# Mutating a minibinder against ribosomal protein uL23

Our target is large ribosomal subunit protein uL23, from the candidate phyla of Bacteria.

Target sequence: MAKTLIHRPVISEKSISQGTVNKYTFVVDKSASKPLIADAIAKLFKVTVEDVRIINQRGKLKRFRRVLAKRSDRKKAVVTLKSGDRIALFEENK

Starting binder sequence: DYPMVENAFDAMEELVEKGVPKLAEIVDFGLNYIIWFVRWRLGRRLSRRELRELERLKRKVIRLILEGKSAKEIIRALREMRRAVMRILYKHQ

A model of the two together, with the target as the first chain:
């Protein structure tokens, strides 16, 4: 079975601000590489990807019934598009 | 009216016809994006049954790609999912 490479966009106050500078954030699979992410975004949305930056977000330790448990780590990709290119994630709701 | 959903399906069909490298990975991303959009757009209005239907249809598309089935078969499955997505979106409009 194919591994899910890009799980979902991140919708937050920060991601809205990043949209004004052509940056989009996605939660991605730990195995996802920058070239694959860029290729998928470019092909799916017919945009030019100028940069992909990876953010590895470590999970926090949590206690559960006297057992320490770590929340899942998250890998995020911040995708920068060419000026004038946009992904219509947030504009479809007008 | 959901042009970004339609455009995403059109893009995936085009890629299937072309036979690009890493097709399964790209289509998996596209279909996950569509399911995410449906969940976000409908919120609680999206039933668990409807979500399971969309996930089942996605798994069918990906299975056909990984099994090396013809572009015609894969596109037929994509269109089945497209119809389900649009039906669900307009049902709750």
């Amino acid at each position: 079975m194919a591994k899910t490479l890009i799980h979902r966009p991140v919708i937050s106050e920060k991601s809205i601000s990043q949209g004004t500078v052509n940056k989009y954030t996605f939660v991605v699979d730990k195995s996802a590489s920058k070239p694959l992410i860029a290729d998928a975004i470019a092909k799916l949305f017919k945009v030019t990807v100028e940069d992909v930056r990876i953010i590895n977000q470590r999970g926090k330790l949590k206690r559960f019934r006297r057992v320490l448990a770590k929340r899942s780590d998250r890998k995020k990709a911040v995708v920068t598009l060419k000026s004038g290119d946009r992904i219509a994630l947030f504009e479809e709701n007008k | 009216d959901y042009p970004m959903v339609e455009n995403a399906f059109d893009a995936m069909e085009e890629l299937v016809e072309k036979g690009v490298p890493k097709l399964a990975e790209i289509v998996d991303f596209g279909l996950n994006y569509i399911i995410w959009f449906v969940r976000w757009r409908l919120g609680r209005r999206l039933s668990r049954r409807e979500l399971r239907e969309l996930e089942r249809l996605k798994r069918k598309v990906i299975r056909l790609i990984l099994e090396g089935k013809s572009a015609k078969e894969i596109i037929r499955a994509l269109r089945e999912m497209r119809r389900a997505v649009m039906r669900i979106l307009y049902k709750h409009q």

Every structure and outcome here comes from computation, and none has been measured in an experiment.

## Leucine in place of Glu25, glutamine in place of Trp40, valine in place of Arg41

This step comes out far behind in the prediction, so the starting design remains our current lead. All three mutations lie in the binder's second helix. Glu25 rests against the target's Leu5, while Trp40 and Arg41 only graze the target. The variant has no reliable placement, so we cannot see which mutation matters.

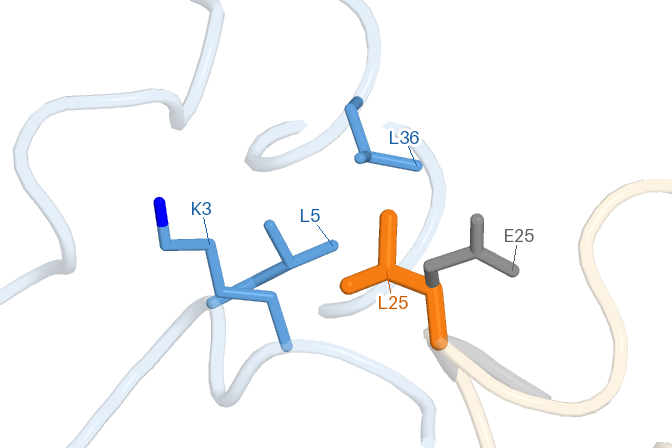
Leucine in place of Glu25, overlaid on the earlier pose near target Lys3, Leu5 and Leu36, with the old side chain gray, the new one orange and target residues blue. Dashes in these pictures mark polar contacts in a single prediction; the text counts only contacts that most of the models share.

## Phenylalanine in place of Tyr33, tyrosine in place of Trp36

The prediction hardly moves, and we keep the current lead. In the second helix, Phe33 retains the tyrosine's contacts with target Phe45 and Leu89 and adds Pro9 and Phe90. Tyr36 covers target Arg8, Pro9 and Ile11, just as tryptophan does. Both sites seem to accept a different aromatic ring.

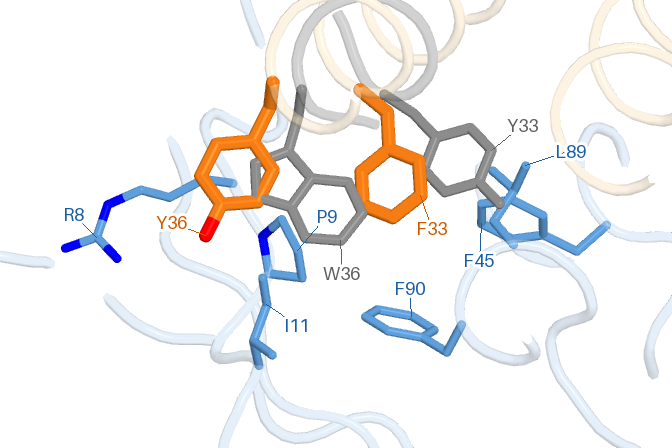
Phenylalanine in place of Tyr33 and tyrosine in place of Trp36, with target Arg8, Pro9, Ile11, Phe45, Leu89 and Phe90.

## Tyrosine in place of Ala11, arginine in place of Glu25, valine in place of Arg59

By the model, this variant is far less likely to bind, and its position is uncertain. Ala11, in the first helix, sits against target Leu44, where a tyrosine may be too bulky. But we also reverse the charge beside target Leu5 and change Arg59, a third-helix residue with no lasting contact, so crowding is only a guess.

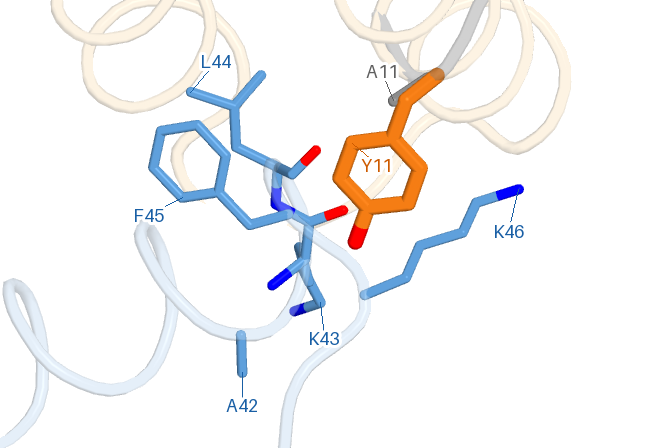
Tyrosine in place of Ala11, overlaid on the earlier pose near target Lys43, Leu44, Phe45 and Lys46.

## Asparagine in place of Met4, tryptophan in place of Met12, methionine in place of Trp40

We land far behind in the prediction, without a dependable complex. In the current lead, Met4 has no regular partner, Met12 brushes target Leu44, and Trp40 brushes target Ile11 and Asn93. Such light contacts don't explain the loss. Changing the first helix's methionines might disturb the binder's own packing.

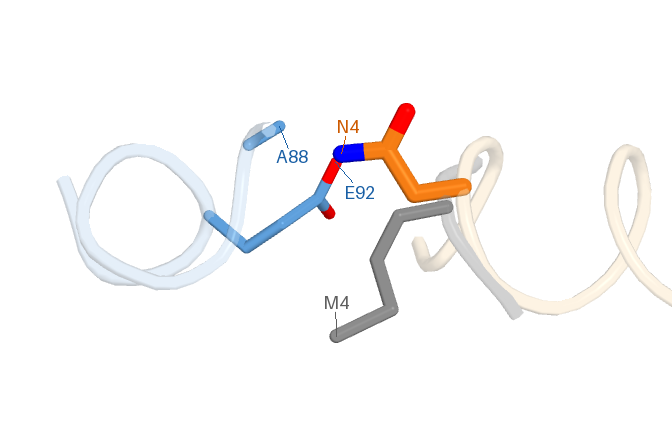
Asparagine in place of Met4, overlaid on the earlier pose near target Ala88 and Glu92.

## Isoleucine in place of Ala11, asparagine in place of Trp40

This pair comes out far behind, and the model cannot place it with confidence. Isoleucine brings a branched side chain to the spot facing target Leu44, and asparagine replaces a large ring at the interface's edge. Both suit a helix less well than the residues they replace, which may contribute.

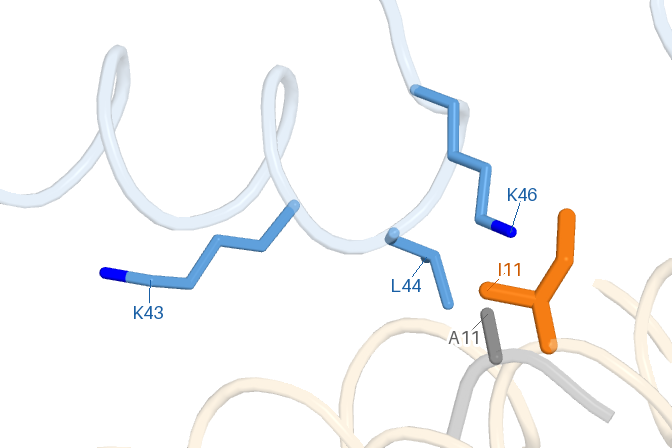
Isoleucine in place of Ala11, with target Lys43, Leu44 and Lys46.

## Serine in place of Asp1, histidine in place of Lys22

Here the design comes out far ahead in the prediction and becomes the current lead, with both mutations carried forward. Asp1, at the binder's tip, only skims target Glu92, whereas Ser1 makes a backbone hydrogen bond with target Asn93. His22, in the loop before the second helix, rests on target Leu36 as lysine did. The binder's Trp36 also gains target Leu89.

Removing a negative charge near a glutamate may help, and a histidine ring may suit leucine better than a charged lysine does. We cannot divide the credit.

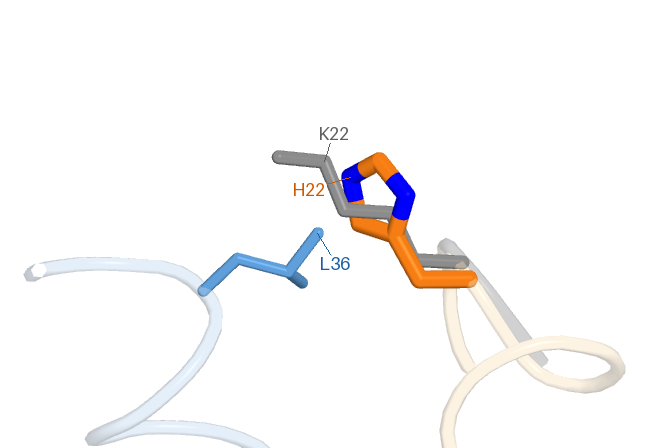
Histidine in place of Lys22, with target Leu36.

## Histidine in place of Asp28, threonine in place of Trp36

The variant is less likely to bind, by the model. His28, in the second helix, preserves the hydrogen bond to target Thr4 and adds packing there. Thr36 gives up target Arg8, Pro9, Ile11 and Leu89, reaching only Phe90. New contacts elsewhere, with target Ala88 and Phe90, don't compensate. Losing the broad tryptophan ring is the likelier cause.

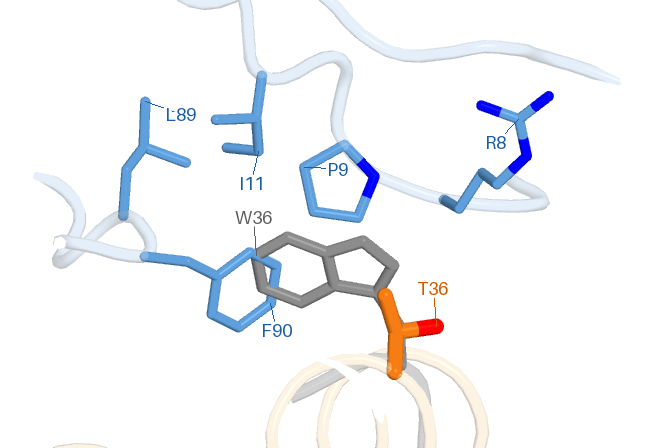
Threonine in place of Trp36, with target Arg8, Pro9, Ile11, Leu89 and Phe90.

## Valine in place of Ser1, phenylalanine in place of Leu15, leucine in place of Ile62

The prediction puts this trio far behind, with no trustworthy pose. Ser1 bonds to target Asn93 through backbone, which valine could in principle preserve, and Ile62, in the third helix, hardly reaches target Ala2. Leu15, in the first helix, lies against target Lys43. A rigid ring might fit poorly there, though nothing isolates it.

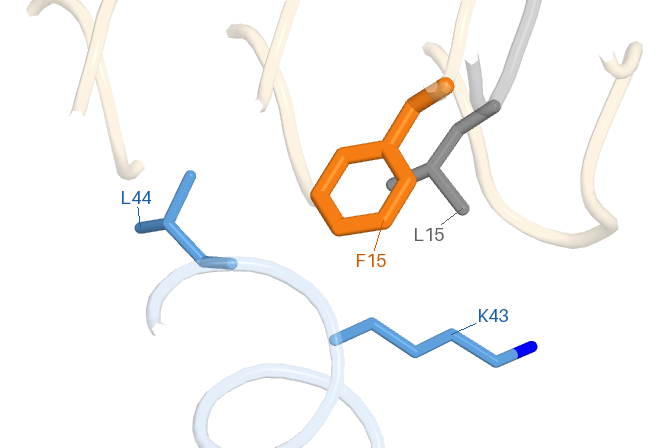
Phenylalanine in place of Leu15, with target Lys43 and Leu44.

## Histidine in place of Met12, arginine in place of Glu14, leucine in place of Ile62

Binding becomes far less likely by the model, which finds no convincing arrangement. Met12 and Ile62 make only glancing contacts, but look at Glu14 in the first helix: it forms a salt bridge with target Lys46. Arginine would turn that attraction into repulsion, a plausible part of the loss.

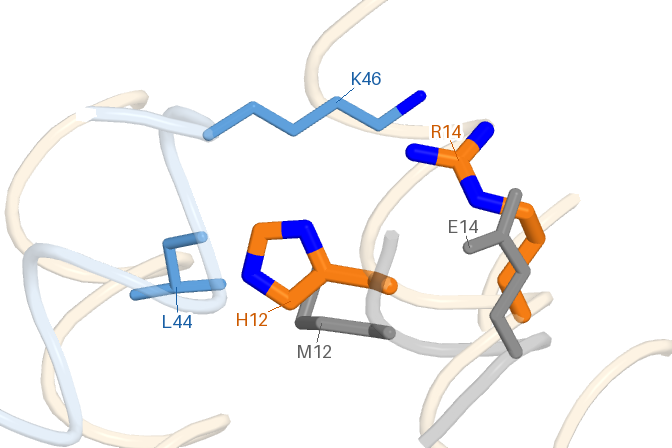
Arginine in place of Glu14 and histidine in place of Met12, with target Leu44 and Lys46.

## Threonine in place of Ala11, methionine in place of Leu66

This step runs about level with the current lead, which stays. Thr11 holds on to target Leu44 and reaches Lys46, so there is room for a little more than alanine. In the third helix, Met66 keeps target Ala2 but loses Met1. Elsewhere, binder Ile26 gains target Lys43 while binder Trp36 loses Leu89, and these shifts may simply cancel.

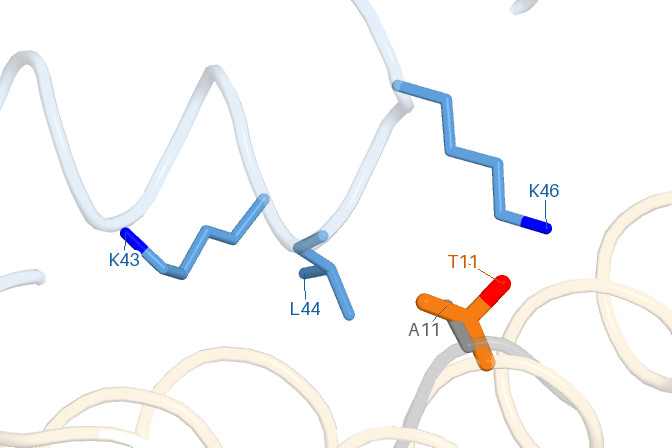
Threonine in place of Ala11, with target Lys43, Leu44 and Lys46.

## Phenylalanine in place of Leu15, asparagine in place of Asp28, alanine in place of Trp36

This variant falls far behind in the prediction and has no settled position. Asparagine could still bond to target Thr4, but alanine cannot span the surface Trp36 covers, from target Arg8 to Ile11 and across to Leu89. That echoes the threonine result, although Phe15, beside target Lys43, also appears in an earlier large loss.

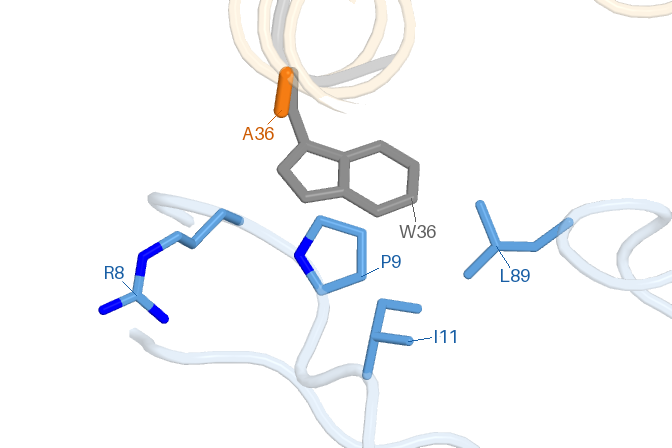
Alanine in place of Trp36, overlaid on the earlier pose near target Arg8, Pro9, Ile11 and Leu89.

## Threonine in place of Pro3, isoleucine in place of Leu78

The model finds binding about as likely as before, so neither mutation is kept. Pro3, early in the first helix, just reaches target Asn93, and threonine has no consistent partner. Position 78, in the fourth helix, makes no regular contact either way. Other binder residues pick up target Ala88, Leu89 and Phe90, without a clear benefit.

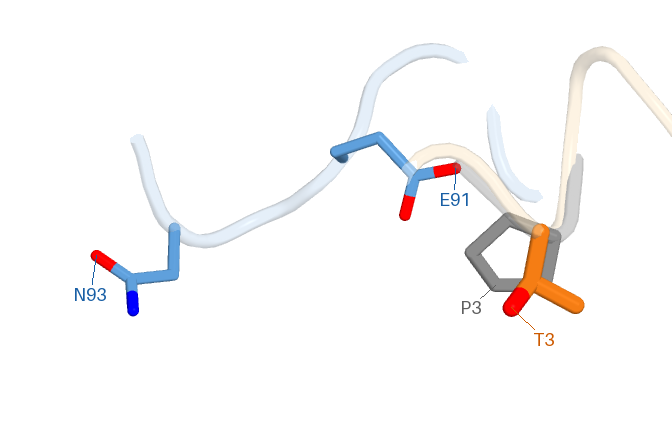
Threonine in place of Pro3, with target Glu91 and Asn93.

## Glutamate in place of Ala11, tyrosine in place of Asp28, tyrosine in place of Trp36

Together these come out far behind, and the predicted complex is unreliable. Remember that Tyr36 was tolerated earlier, which points us toward the other mutations. Glu11 would set a charge against the target's hydrophobic Leu44, and Tyr28 would put a large ring where aspartate bonds to target Thr4. Either could be costly.

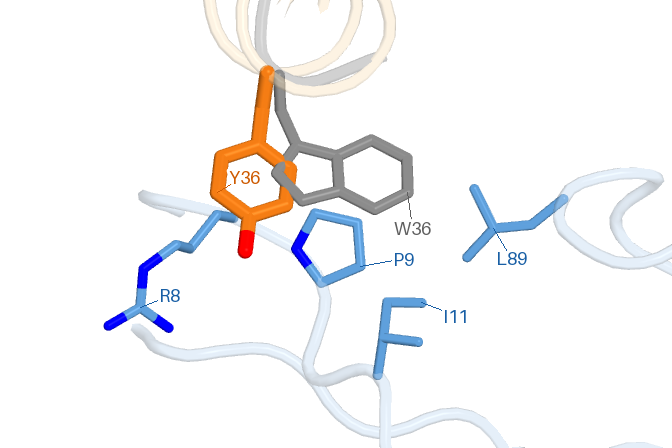
Tyrosine in place of Trp36, overlaid on the earlier pose near target Arg8, Pro9, Ile11 and Leu89.

## Valine in place of Ile26, isoleucine in place of Tyr33

We get roughly a tie in the prediction, and the current lead stands. In the second helix, Val26 keeps target Ala40 and adds Leu44. Ile33 keeps target Phe45 and trades Leu89 for Pro9, Phe26 and Phe90. Position 33 apparently can do without a ring when the replacement is hydrophobic.

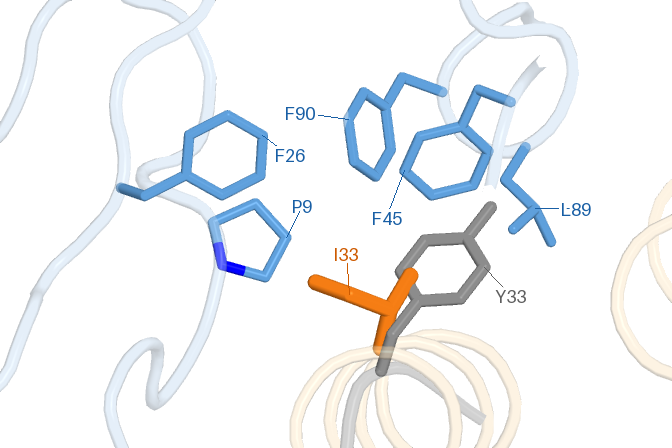
Isoleucine in place of Tyr33, with target Pro9, Phe26, Phe45, Leu89 and Phe90.

## Leucine in place of Ala8, glutamate in place of Val20, arginine in place of Asn32

By the model, this design is more likely to bind, and it takes over as the current lead with all three mutations. In the first helix, Ala8 scarcely reaches target Leu44, while Leu8 settles against both Leu44 and Phe45. In the following loop, Glu20 keeps valine's packing on target Lys43 and adds a salt bridge.

In the second helix, Asn32 only skirts target Thr4, Ile6 and His7. The longer Arg32 lies against Thr4 and hydrogen-bonds to it, while binder Asp28 loses its own bond there. Binder Ile26, Tyr33 and Trp40 gain target Leu44, Pro9 and Phe90, respectively. Each mutation makes chemical sense, but the gain belongs to the set.

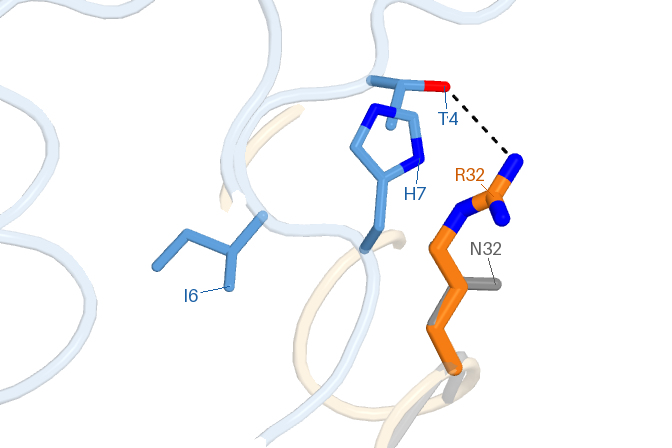
Arginine in place of Asn32, with target Thr4, Ile6 and His7.

## Alanine in place of Glu25, tyrosine in place of Phe29, leucine in place of Arg41

The result is far behind in the prediction, with no credible placement. Glu25 and Arg41 touch the target only lightly here. Phe29, in the second helix, nestles among target Ile6, Phe26, Ile41, Leu44 and Phe45, where a tyrosine hydroxyl could be buried without a partner. Still, every variant that replaces Glu25 has fared badly, so Phe29 may not be the whole story.

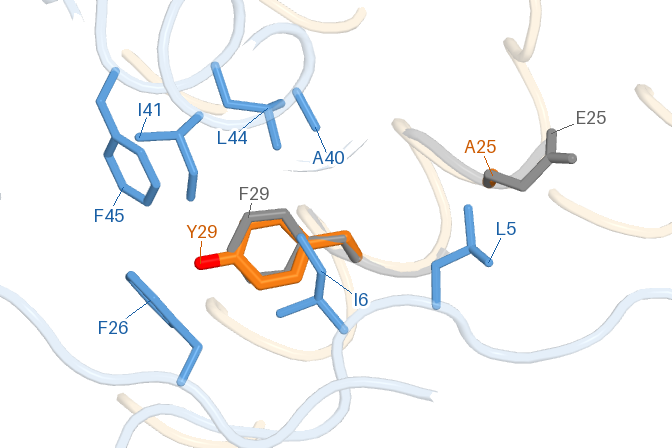
Tyrosine in place of Phe29 and alanine in place of Glu25, with target Leu5, Ile6, Phe26, Ala40, Ile41, Leu44 and Phe45.

## Methionine in place of Leu8, leucine in place of Ala11, threonine in place of Glu14

This reworked first helix comes out behind in the prediction. Met8 keeps target Phe45 but loses Leu44. Leu11 fits against target Leu44 and Lys46, so bulk alone does not rule out a residue here. Thr14 gives up the salt bridge to Lys46. That loss and the reduced packing at position 8 may both count.

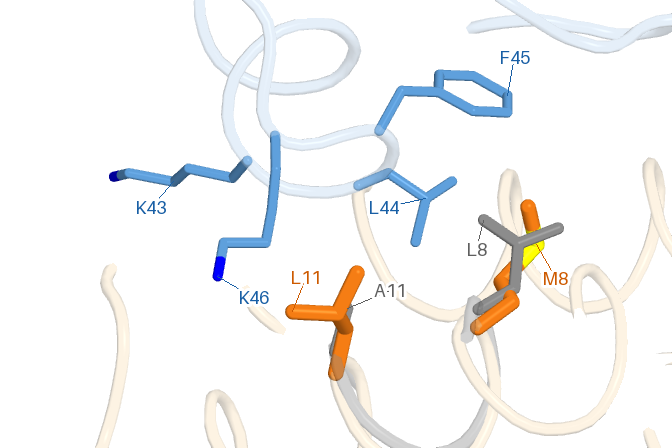
Leucine in place of Ala11 and methionine in place of Leu8, with target Lys43, Leu44, Phe45 and Lys46.

## Methionine in place of Glu14, aspartate in place of Tyr33

The model makes this pair far less likely to bind and cannot settle on a pose. Methionine cannot form the salt bridge with target Lys46. Aspartate brings a charge to where Tyr33 meets target Pro9, Phe45 and Leu89. Since phenylalanine and isoleucine were tolerated there, we can suspect that the charge is unwelcome.

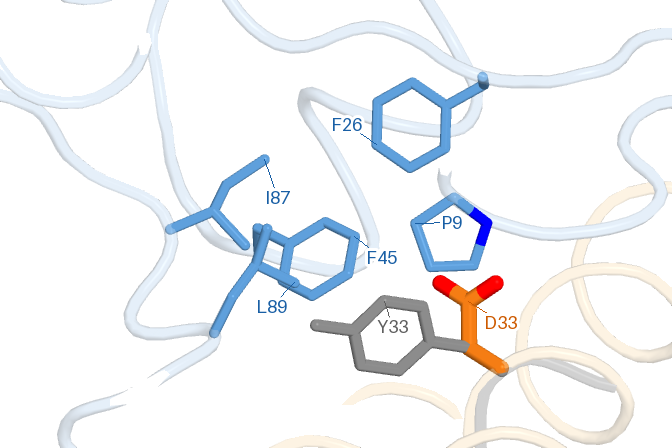
Aspartate in place of Tyr33, overlaid on the earlier pose near target Pro9, Phe26, Phe45, Ile87 and Leu89.

## Glutamate in place of Leu15, methionine in place of Trp40

The prediction is essentially unchanged, and the current lead stays. Glu15 lies against target Lys43 as leucine does, without forming a salt bridge. Met40 loses the tryptophan's contact with target Phe90. So Trp40 seems dispensable in this design, and we should hesitate to blame its replacement for the earlier losses.

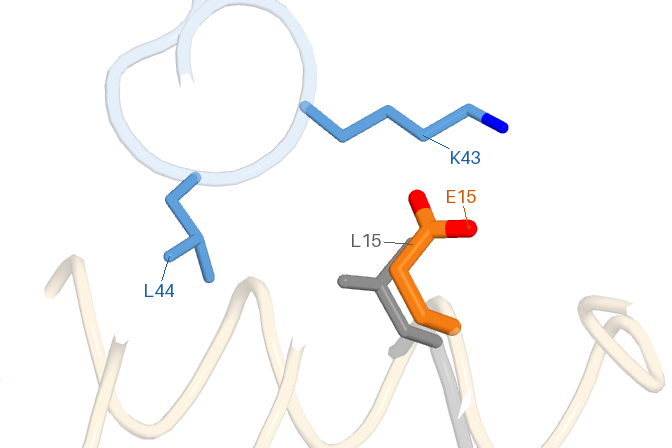
Glutamate in place of Leu15, with target Lys43 and Leu44.

## The final design and what uL23 wants

The best design carries Ser1, Leu8, Glu20, His22 and Arg32. It comes out far ahead of the start in the prediction, with a confidently modelled interface.

Final binder sequence: SYPMVENLFDAMEELVEKGEPHLAEIVDFGLRYIIWFVRWRLGRRLSRRELRELERLKRKVIRLILEGKSAKEIIRALREMRRAVMRILYKHQ

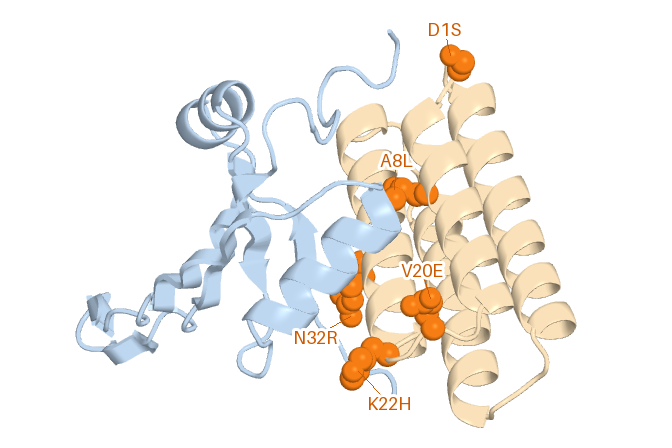
The whole final complex, with the target pale blue, the binder pale orange and side chains that differ from the start as orange spheres.

The predictions favor a hydrophobic center around the target's Leu44 and Phe45, supplied by the binder's Leu8, Ala11, Ile26, Phe29 and Tyr33. Position 33 accepts tyrosine, phenylalanine or isoleucine. Beside it, position 36 appears to need an aromatic ring over target Pro9 and Ile11. Further out, binder His22 covers target Leu36, and binder Leu66 meets target Met1 and Ala2.

Around that center, they favor matched polar partners on the binder: Glu14 for target Lys46, Glu20 for target Lys43, and Arg32 for target Thr4.

They disfavor variants that shrink Trp36, remove the acid at position 14, add a hydroxyl to Phe29, or put a charge at position 11 or 33. Each of those mutations came with others, so these warnings are inferences, and the one to take home is to keep polar groups out of the hydrophobic center and pair the charges at its rim.